Designing a minibinder for a Leyella lascolaii peptidyl-prolyl cis-trans isomerase

The binder covers a surface of this isomerase where strands, loops and a short helical stretch meet, mixing aromatic and aliphatic side chains with polar and charged ones. It is 77 residues long and approaches mainly through its second and third helices and the loop between them.

Target: MNRKEVYRRQNESFMARMADGEGVRELEGGVLYKVLAEGSGSVVAGPRSIVTVHYTGTLVSGTVFDDSRVRPCPEAFRVDTLIEGLRTALCHMRSGDRWQVFVPWQKGYGRKASGDIPGCSALVFDIELINVE

Starting binder: NFFENLSLPEALKKAEKEIEEIIKKGDKDYGKIIFRRFKILYAGEGLVTEEMKKERKKYKKKIKKLKKKLNEFLEKQ

In silico complex, binder last:
Amino acid sequence: MNRKEVYRRQNESFMARMADGEGVRELEGGVLYKVLAEGSGSVVAGPRSIVTVHYTGTLVSGTVFDDSRVRPCPEAFRVDTLIEGLRTALCHMRSGDRWQVFVPWQKGYGRKASGDIPGCSALVFDIELINVE
Amino acid sequence: NFFENLSLPEALKKAEKEIEEIIKKGDKDYGKIIFRRFKILYAGEGLVTEEMKKERKKYKKKIKKLKKKLNEFLEKQ
């Protein structure tokens, strides 16, 4: 078994363990989440929505690959420009929600590396949905 | 009025026009609004699709130029 296959299985095993975690729920495509804080908003994002978020993204190793919280202000994105796992999660969140989201590699960047993210990486996001437009 | 429904090249063309006009008029309040919206074109490299990353790479120099122009205008006293 080569190093890529070992890494893939480690990331898949991580997702399996998180699925059994307390408070962890499942969305479409094997995306998992845990509520860290519950918002009071009533608007739910759709694919064409603009979301304003703070987030920290980590690999299963704990390595941070992106972190808006070290920058001056929240960041805005069109939902349809985001990786599939985040689109799935954001379309279930309300304004004010803060979730821990676990994205299986198939709903992240897939088998190919993307910048500092190795191929077959599960992605862990601590994401706060501040506003939906 | 903003960039969210435009292709990246169309959004950059619109952004360039808006930034030039903001600088010409000295409109710092509107410049701050455009600055925030302009981030949609380059932020979130750990969140956006690989297709978006590849498209941004094609326009890397233009994105950098416009970002710099707007930052310098807004930080000017």
């Amino acid at each position: 078994m080569n190093r890529k296959e070992v890494y893939r299985r480690q990331n898949e095993s991580f997702m399996a363990r998180m699925a059994d975690g307390e408070g962890v729920r499942e969305l479409e495509g094997g995306v998992l989440y845990k509520v860290l804080a519950e918002g009071s908003g009533s608007v739910v994002a759709g694919p064409r929505s603009i979301v304003t978020v703070h987030y920290t993204g980590t690999l299963v190793s704990g390595t941070v690959f992106d972190d808006s919280r070290v920058r001056p202000c929240p960041e805005a994105f069109r939902v349809d420009t985001l990786i599939e796992g985040l689109r799935t999660a954001l379309c279930h969140m309300r304004s004010g929600d803060r979730w821990q989201v676990f994205v299986p590699w198939q709903k992240g960047y897939g088998r190919k590396a993307s910048g500092d993210i190795p191929g077959c990486s599960a992605l862990v996001f601590d994401i706060e949905l501040i506003n939906v437009e | 009025n903003f960039f969210e429904n435009l292709s990246l090249p169309e959004a950059l063309k619109k952004a360039e026009k808006e930034i030039e006009e903001i600088i010409k008029k000295g409109d710092k309040d509107y410049g701050k609004i455009i600055f925030r919206r302009f981030k949609i074109l380059y932020a979130g490299e750990g969140l956006v699709t690989e297709e978006m990353k590849k498209e941004r790479k094609k326009y890397k120099k233009k994105i950098k130029k416009l970002k710099k122009k707007l930052n310098e205008f807004l930080e000017k006293q």

All structures and outcomes here are computed rather than measured, so experiments might disagree. Each design is compared with the baseline, the best design so far. Positions always refer to the binder, and residues written with a letter and number belong to the target unless stated otherwise.

1. Problem: What follows from L to V at loop position 47 and M to Y at position 52 in helix 3? Solution: Predicted binding is about the same, so the baseline stays. Like leucine, valine nestles among target Y55, F77, L82, L86 and F125, with backbone hydrogen bonds to I83 and Y109. Tyrosine rests on T81 as methionine does. The pocket seems to accept a smaller hydrophobic side chain.

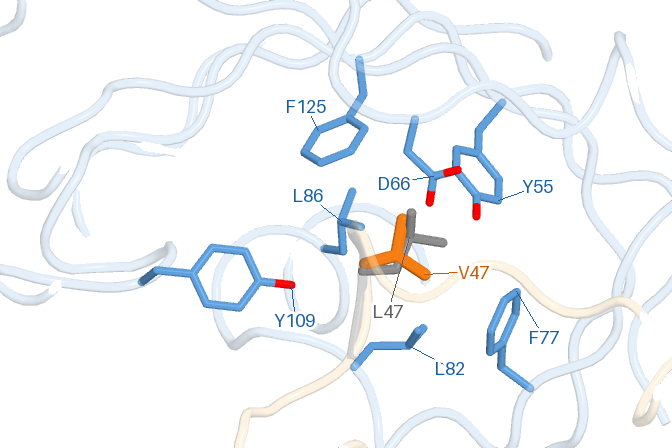
L to V at position 47 among target Y55, F77, L86 and F125, with the old side chain gray, the new orange and the target blue. The close-ups each come from a single predicted structure, whose polar contacts are dashed; the description keeps to bonds found in a majority of the models.

2. Problem: How do E to Q at position 50 and K to A at position 53, both in helix 3, fare? Solution: The calculation disfavors them. Both original side chains hydrogen-bond to target S114, and the lysine also lies against Y109. No reliable pose emerges, but alanine could not reproduce lysine's reach, which may contribute.

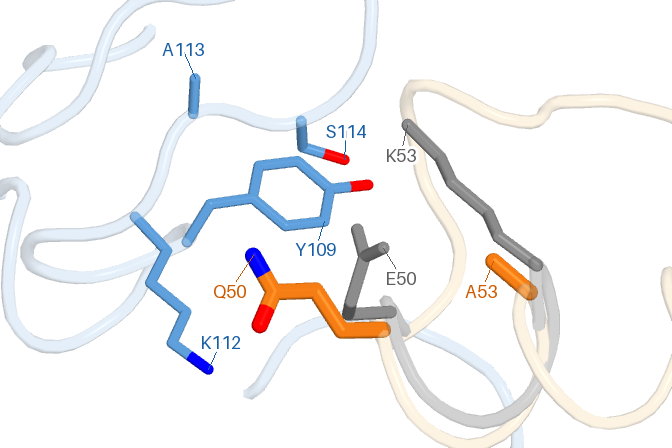
E to Q at position 50 and K to A at position 53, near target Y109 and S114.

3. Problem: What about E to Y at position 4 and L to E at position 47, both in loops? Solution: The design is predicted to bind far more weakly. It cannot be placed with confidence. Position 4 ordinarily touches target I50 and bonds through its backbone to R78, but the likelier cost is a carboxylate in leucine's hydrophobic pocket.

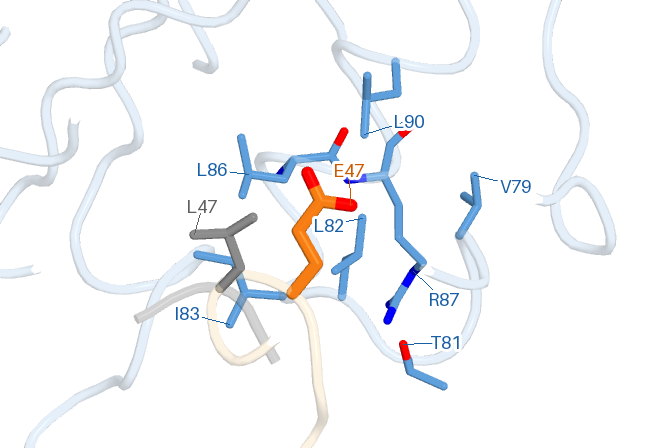
L to E at position 47, overlaid on the baseline pose, with target L82, I83 and L86.

4. Problem: Do K to R at position 39 and A to S at position 43, in and just after helix 2, alter the prediction? Solution: The pair is favored by the calculation and becomes the baseline. Lysine has no consistent contact, whereas arginine forms a salt bridge with target E75, despite the positive R71 nearby. Serine only grazes E75 and F77, where alanine sits against F77. The bridge is a plausible gain, though the changes are not tested separately.

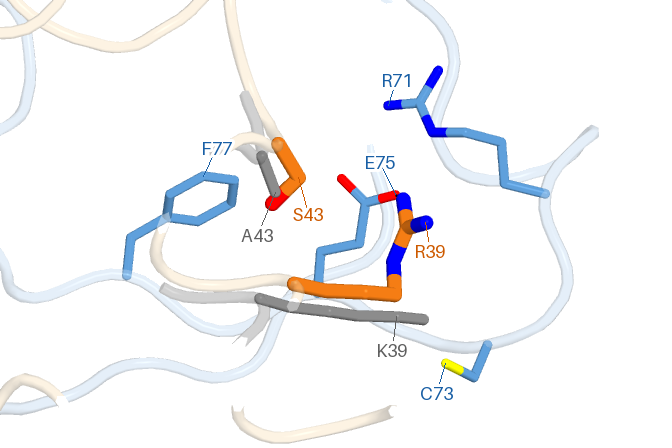
K to R at position 39 and A to S at position 43, with target R71, E75 and F77.

5. Problem: How does the loop respond to E to R at position 45 and L to Q at position 47? Solution: Much weaker binding is predicted. Arginine gains a salt bridge to target D66, though close to R71. Glutamine stays in the pocket but loses L82, and binder G46 loses its backbone bonds to D66 and Y109. Burying a polar amide and disturbing the loop probably outweigh the new bridge.

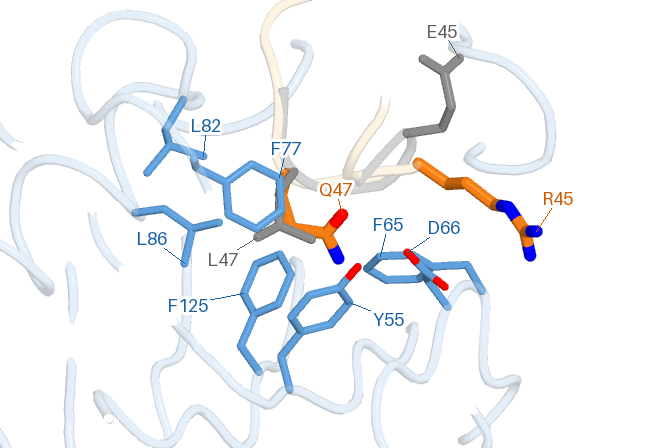
E to R at position 45 and L to Q at position 47, with target Y55, D66 and F77.

6. Problem: What comes of R to I at position 39 and E to D at position 50? Solution: This design is disfavored by the calculation. Isoleucine touches target E75 and A76 but cannot form a salt bridge. Aspartate keeps the S114 bond and meets Y109, while the loop loses contacts with Y109 and L82. A new bridge from binder R37 to target E133 apparently fails to compensate.

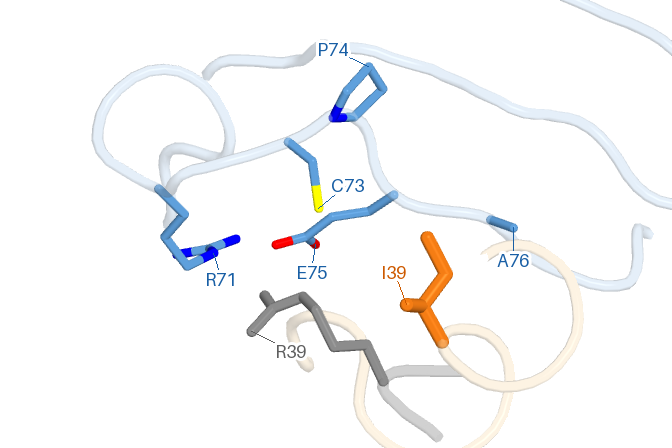
R to I at position 39, beside target E75 and A76.

7. Problem: How do R to Q at position 39 and G to L at loop position 46 compare? Solution: They are predicted to bind far more weakly. No trustworthy pose results. Glutamine lacks the charge to pair with target E75, and leucine may crowd the spot where glycine's backbone bonds to D66 and Y109.

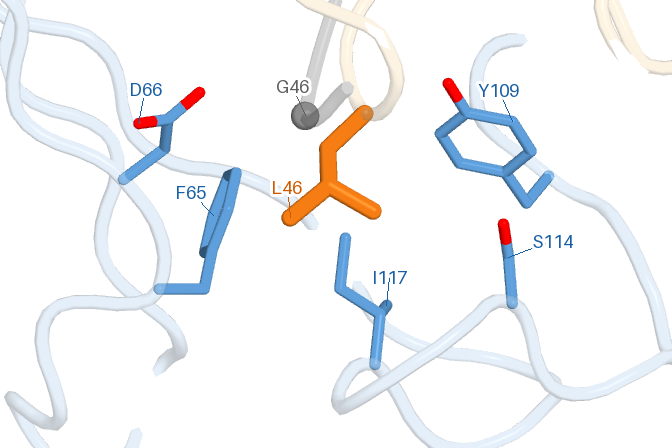
G to L at position 46, near target F65, D66 and Y109.

8. Problem: What happens in helix 2 with R to Y at position 36 and L to F at position 41? Solution: Tighter binding is predicted, and both changes enter the baseline. Tyrosine lies against target C73 just as arginine does, and position 41 has no lasting target contact with either side chain. The contacts do not explain the gain.

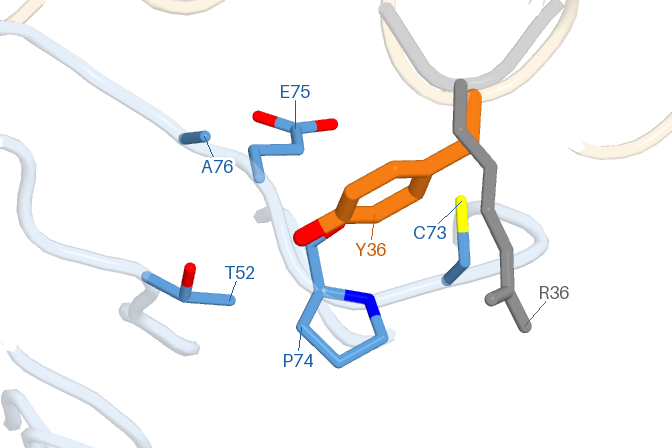
R to Y at position 36, beside target C73 and P74.

9. Problem: What is the effect of Y to L at position 36 and R to Y at position 39? Solution: The design is predicted to bind more weakly. Leucine no longer holds target C73, and the new tyrosine trades the E75 bridge for contact with P72. Binder E45 also loses its backbone bond to Y109. Any of these losses could contribute.

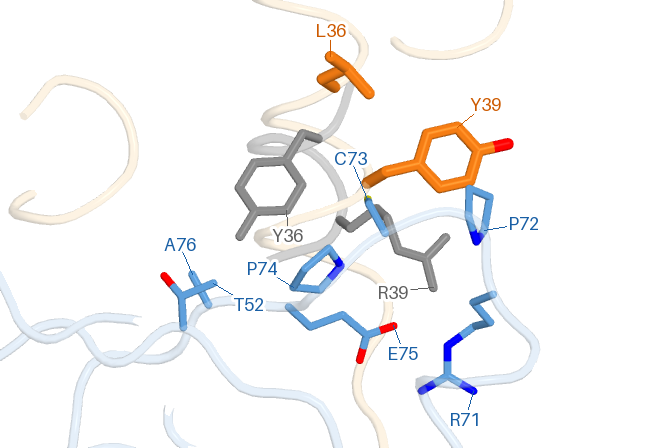
Y to L at position 36 and R to Y at position 39, with target P72, C73 and E75.

10. Problem: How do L to E at position 47 and E to R at position 50 perform? Solution: The calculation strongly disfavors them. The pose is uncertain, as in design 3, which also puts glutamate at position 47. The repeat suggests that the pocket rejects charge, although the charge reversal beside target S114 may add to the cost.

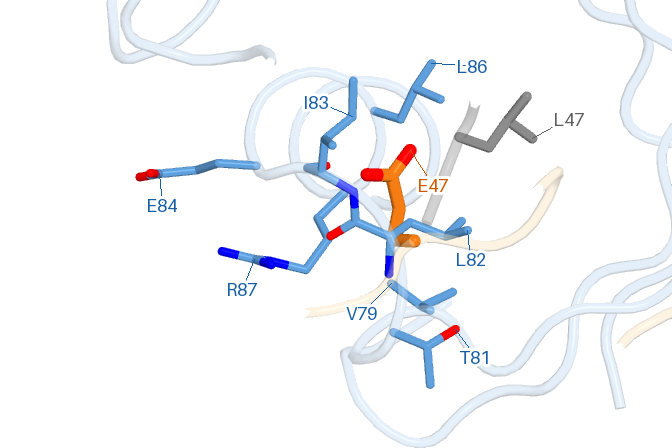
L to E at position 47, overlaid on the baseline pose, near target T81, I83 and L86.

11. Problem: What if helix 2 takes Y to R at position 36 and R to K at position 39? Solution: Predicted binding weakens. Arginine keeps the contact with target C73, but lysine merely brushes P72, C73 and E75. Positive charge alone seems insufficient at position 39, where arginine's longer, forked side chain may reach E75 better.

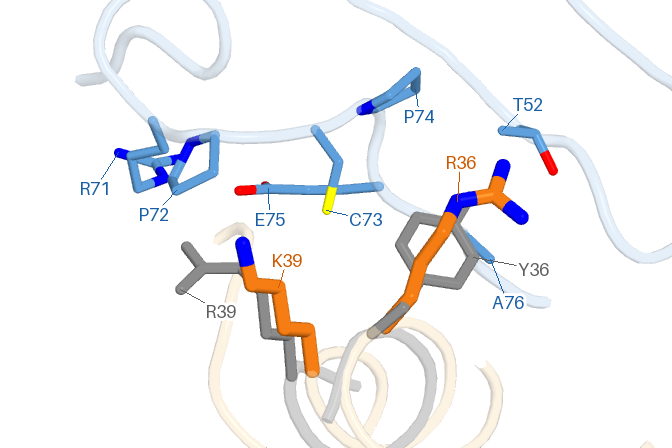
Y to R at position 36 and R to K at position 39, with target P72, C73 and E75.

12. Problem: What results from R to Y at position 39 and L to W at position 47? Solution: The pair is heavily disfavored by the calculation. No dependable pose is found. Tyrosine cannot form the salt bridge to target E75, and tryptophan, though hydrophobic, may be too bulky for a pocket that accepts leucine and valine.

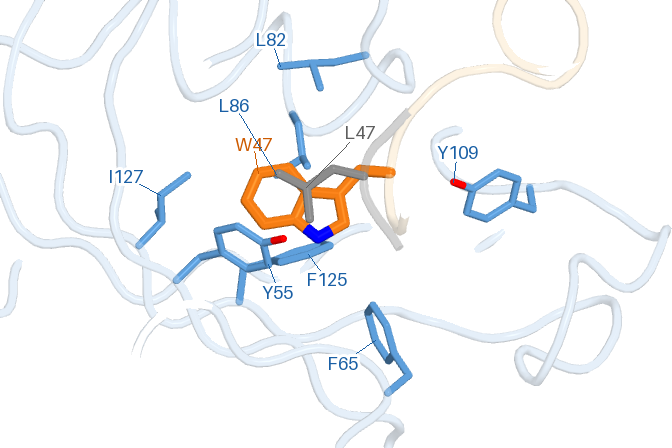
L to W at position 47, among target Y55, L86, Y109 and F125.

13. Problem: How do V to Y at loop position 48 and E to F at position 50 fare? Solution: Far weaker binding is predicted. The complex has no settled pose. Tyrosine may overfill valine's place against target F77, and phenylalanine's ring cannot replace glutamate's hydrogen bond to S114.

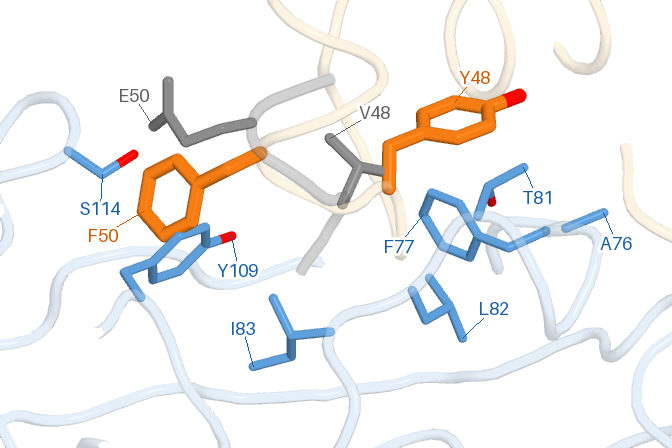
V to Y at position 48 and E to F at position 50, overlaid on the baseline pose, with target F77, Y109 and S114.

14. Problem: What about Y to R at position 36 with V to L at position 48? Solution: The calculation disfavors this design. Arginine still touches target C73, and leucine adds T81 to valine's contacts with F77 and Y109. However, binder R39 shifts onto P72 and loses its E75 bridge, which may matter more than the extra packing.

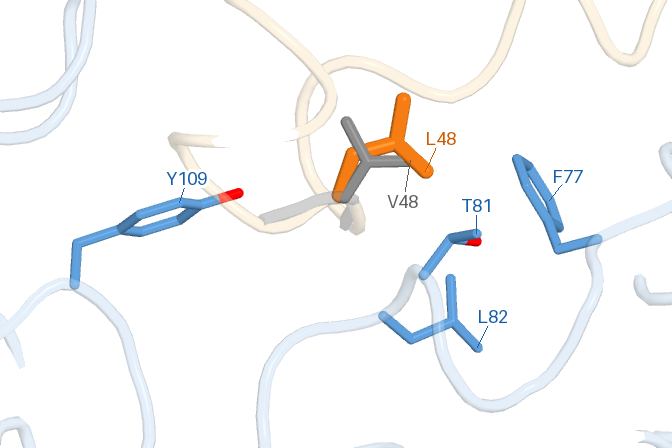
V to L at position 48, beside target F77, T81 and Y109.

15. Problem: What follows from E to Q at position 4 and T to L at loop position 49? Solution: The design is predicted to bind much more weakly. Its placement is unreliable. Threonine sits against target L82 and pairs backbone to backbone with T81, so the larger leucine may obstruct that close approach, though position 4 could share the blame.

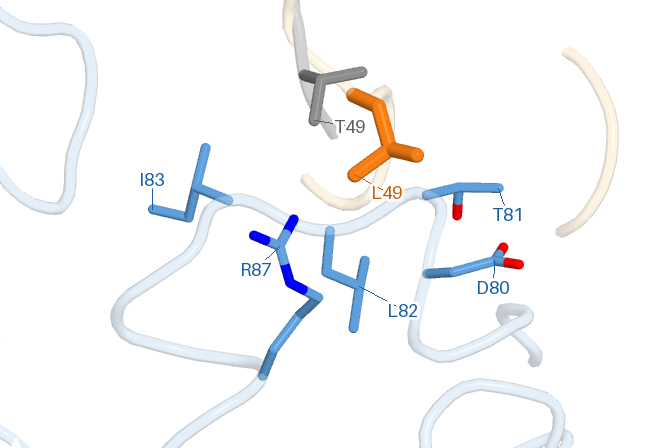
T to L at position 49, overlaid on the baseline pose, with target T81, L82 and I83.

16. Problem: How do I to L at position 40 in helix 2 and S to Q at position 43 compare? Solution: They are disfavored by the calculation. Leucine presses on target A76 and glutamine on E75, where their predecessors make only glancing contact. Apart from a faint F77 contact lost, the contacts offer no explanation.

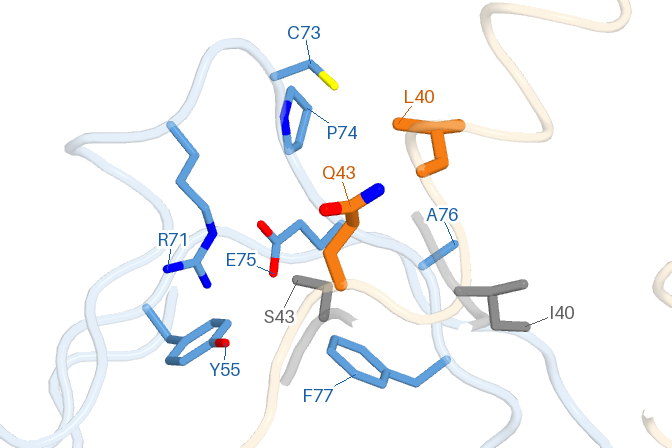
I to L at position 40 and S to Q at position 43, with target E75, A76 and F77.

17. Problem: What do S to Y at position 43 and E to M at position 45 do? Solution: Predicted binding falls sharply. No convincing pose appears. Tyrosine may not fit serine's space beside target E75 and F77, and either change could unsettle the backbone bonds from position 45 to D66 and Y109.

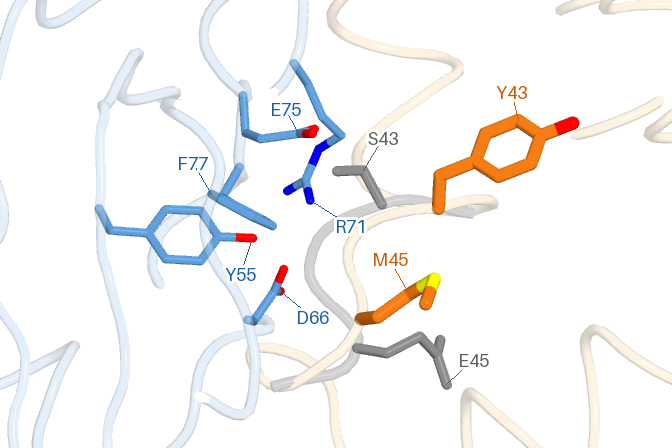
S to Y at position 43 and E to M at position 45, with target D66, E75 and F77.

18. Problem: What is the effect of E to K at position 4 and T to S at position 49? Solution: The design is predicted to bind more tightly and becomes the baseline. Serine gives up packing on target L82 but keeps the backbone pairing with T81 and adds a side-chain hydrogen bond to that residue's backbone. Lysine only skims I50 and E133, without glutamate's backbone bond to R78. The serine bond may help, but neither change is isolated.

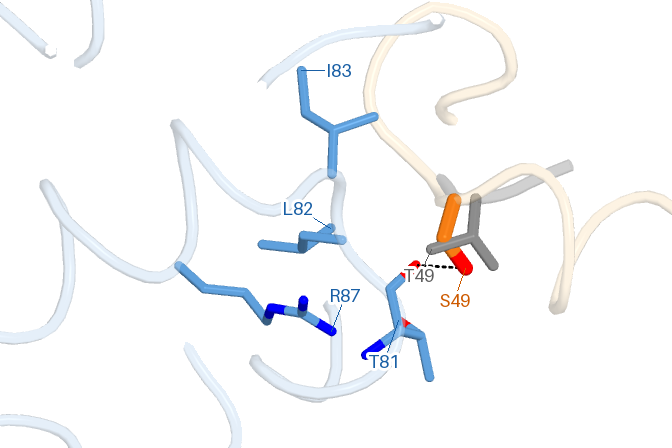
T to S at position 49, beside target T81 and L82.

19. Problem: How do R to Y at position 39 and E to N at position 45 fare? Solution: The calculation strongly disfavors them. Asparagine keeps the backbone bond to target Y109, while tyrosine leans on R71 and forfeits the E75 bridge. That loss fits the other replacements of this arginine, but may not explain so large a drop.

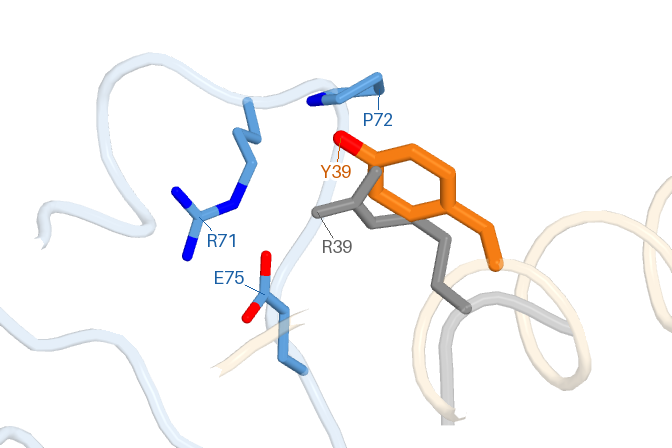
R to Y at position 39, with target R71, P72 and E75.

The best overall is design 18, which combines the changes from designs 4, 8 and 18. It has a confidently modelled interface and is predicted to bind far more tightly than the start.

Final binder: NFFKNLSLPEALKKAEKEIEEIIKKGDKDYGKIIFYRFRIFYSGEGLVSEEMKKERKKYKKKIKKLKKKLNEFLEKQ

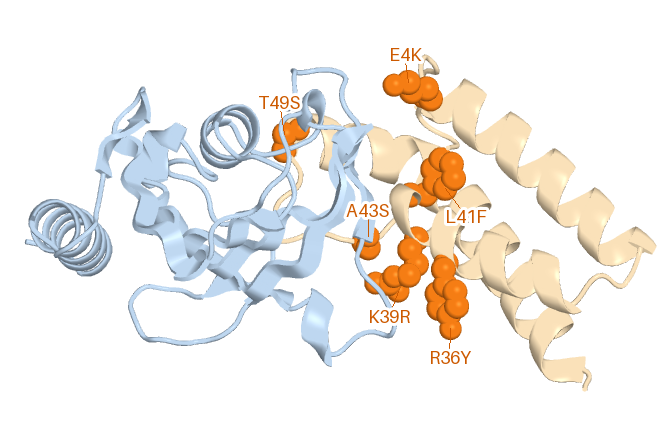
The final complex, with the target pale blue, the binder pale orange and side chains that differ from the start as orange spheres.

The predictions favor a snug loop at positions 45 to 49, its backbone bonded to target D66, T81, I83 and Y109. Position 47 suits leucine or valine in the pocket of Y55, F77, L82, L86 and F125. Around it, the favored design has glycine at 46, valine at 48 and small hydroxyl-bearing serines at 43 and 49.

On one flank, the predictions favor arginine at position 39 for target E75 and tyrosine at 36 against P72 and C73. On the other, they favor keeping glutamate at 50 and lysine at 53 for S114, while 52 accepts methionine or tyrosine against T81.

Designs with charge, a polar amide or tryptophan at position 47, larger side chains at 43, 46, 48 or 49, or a replacement for the arginine at 39 are all disfavored. Because every design pairs two changes, these preferences remain inferences.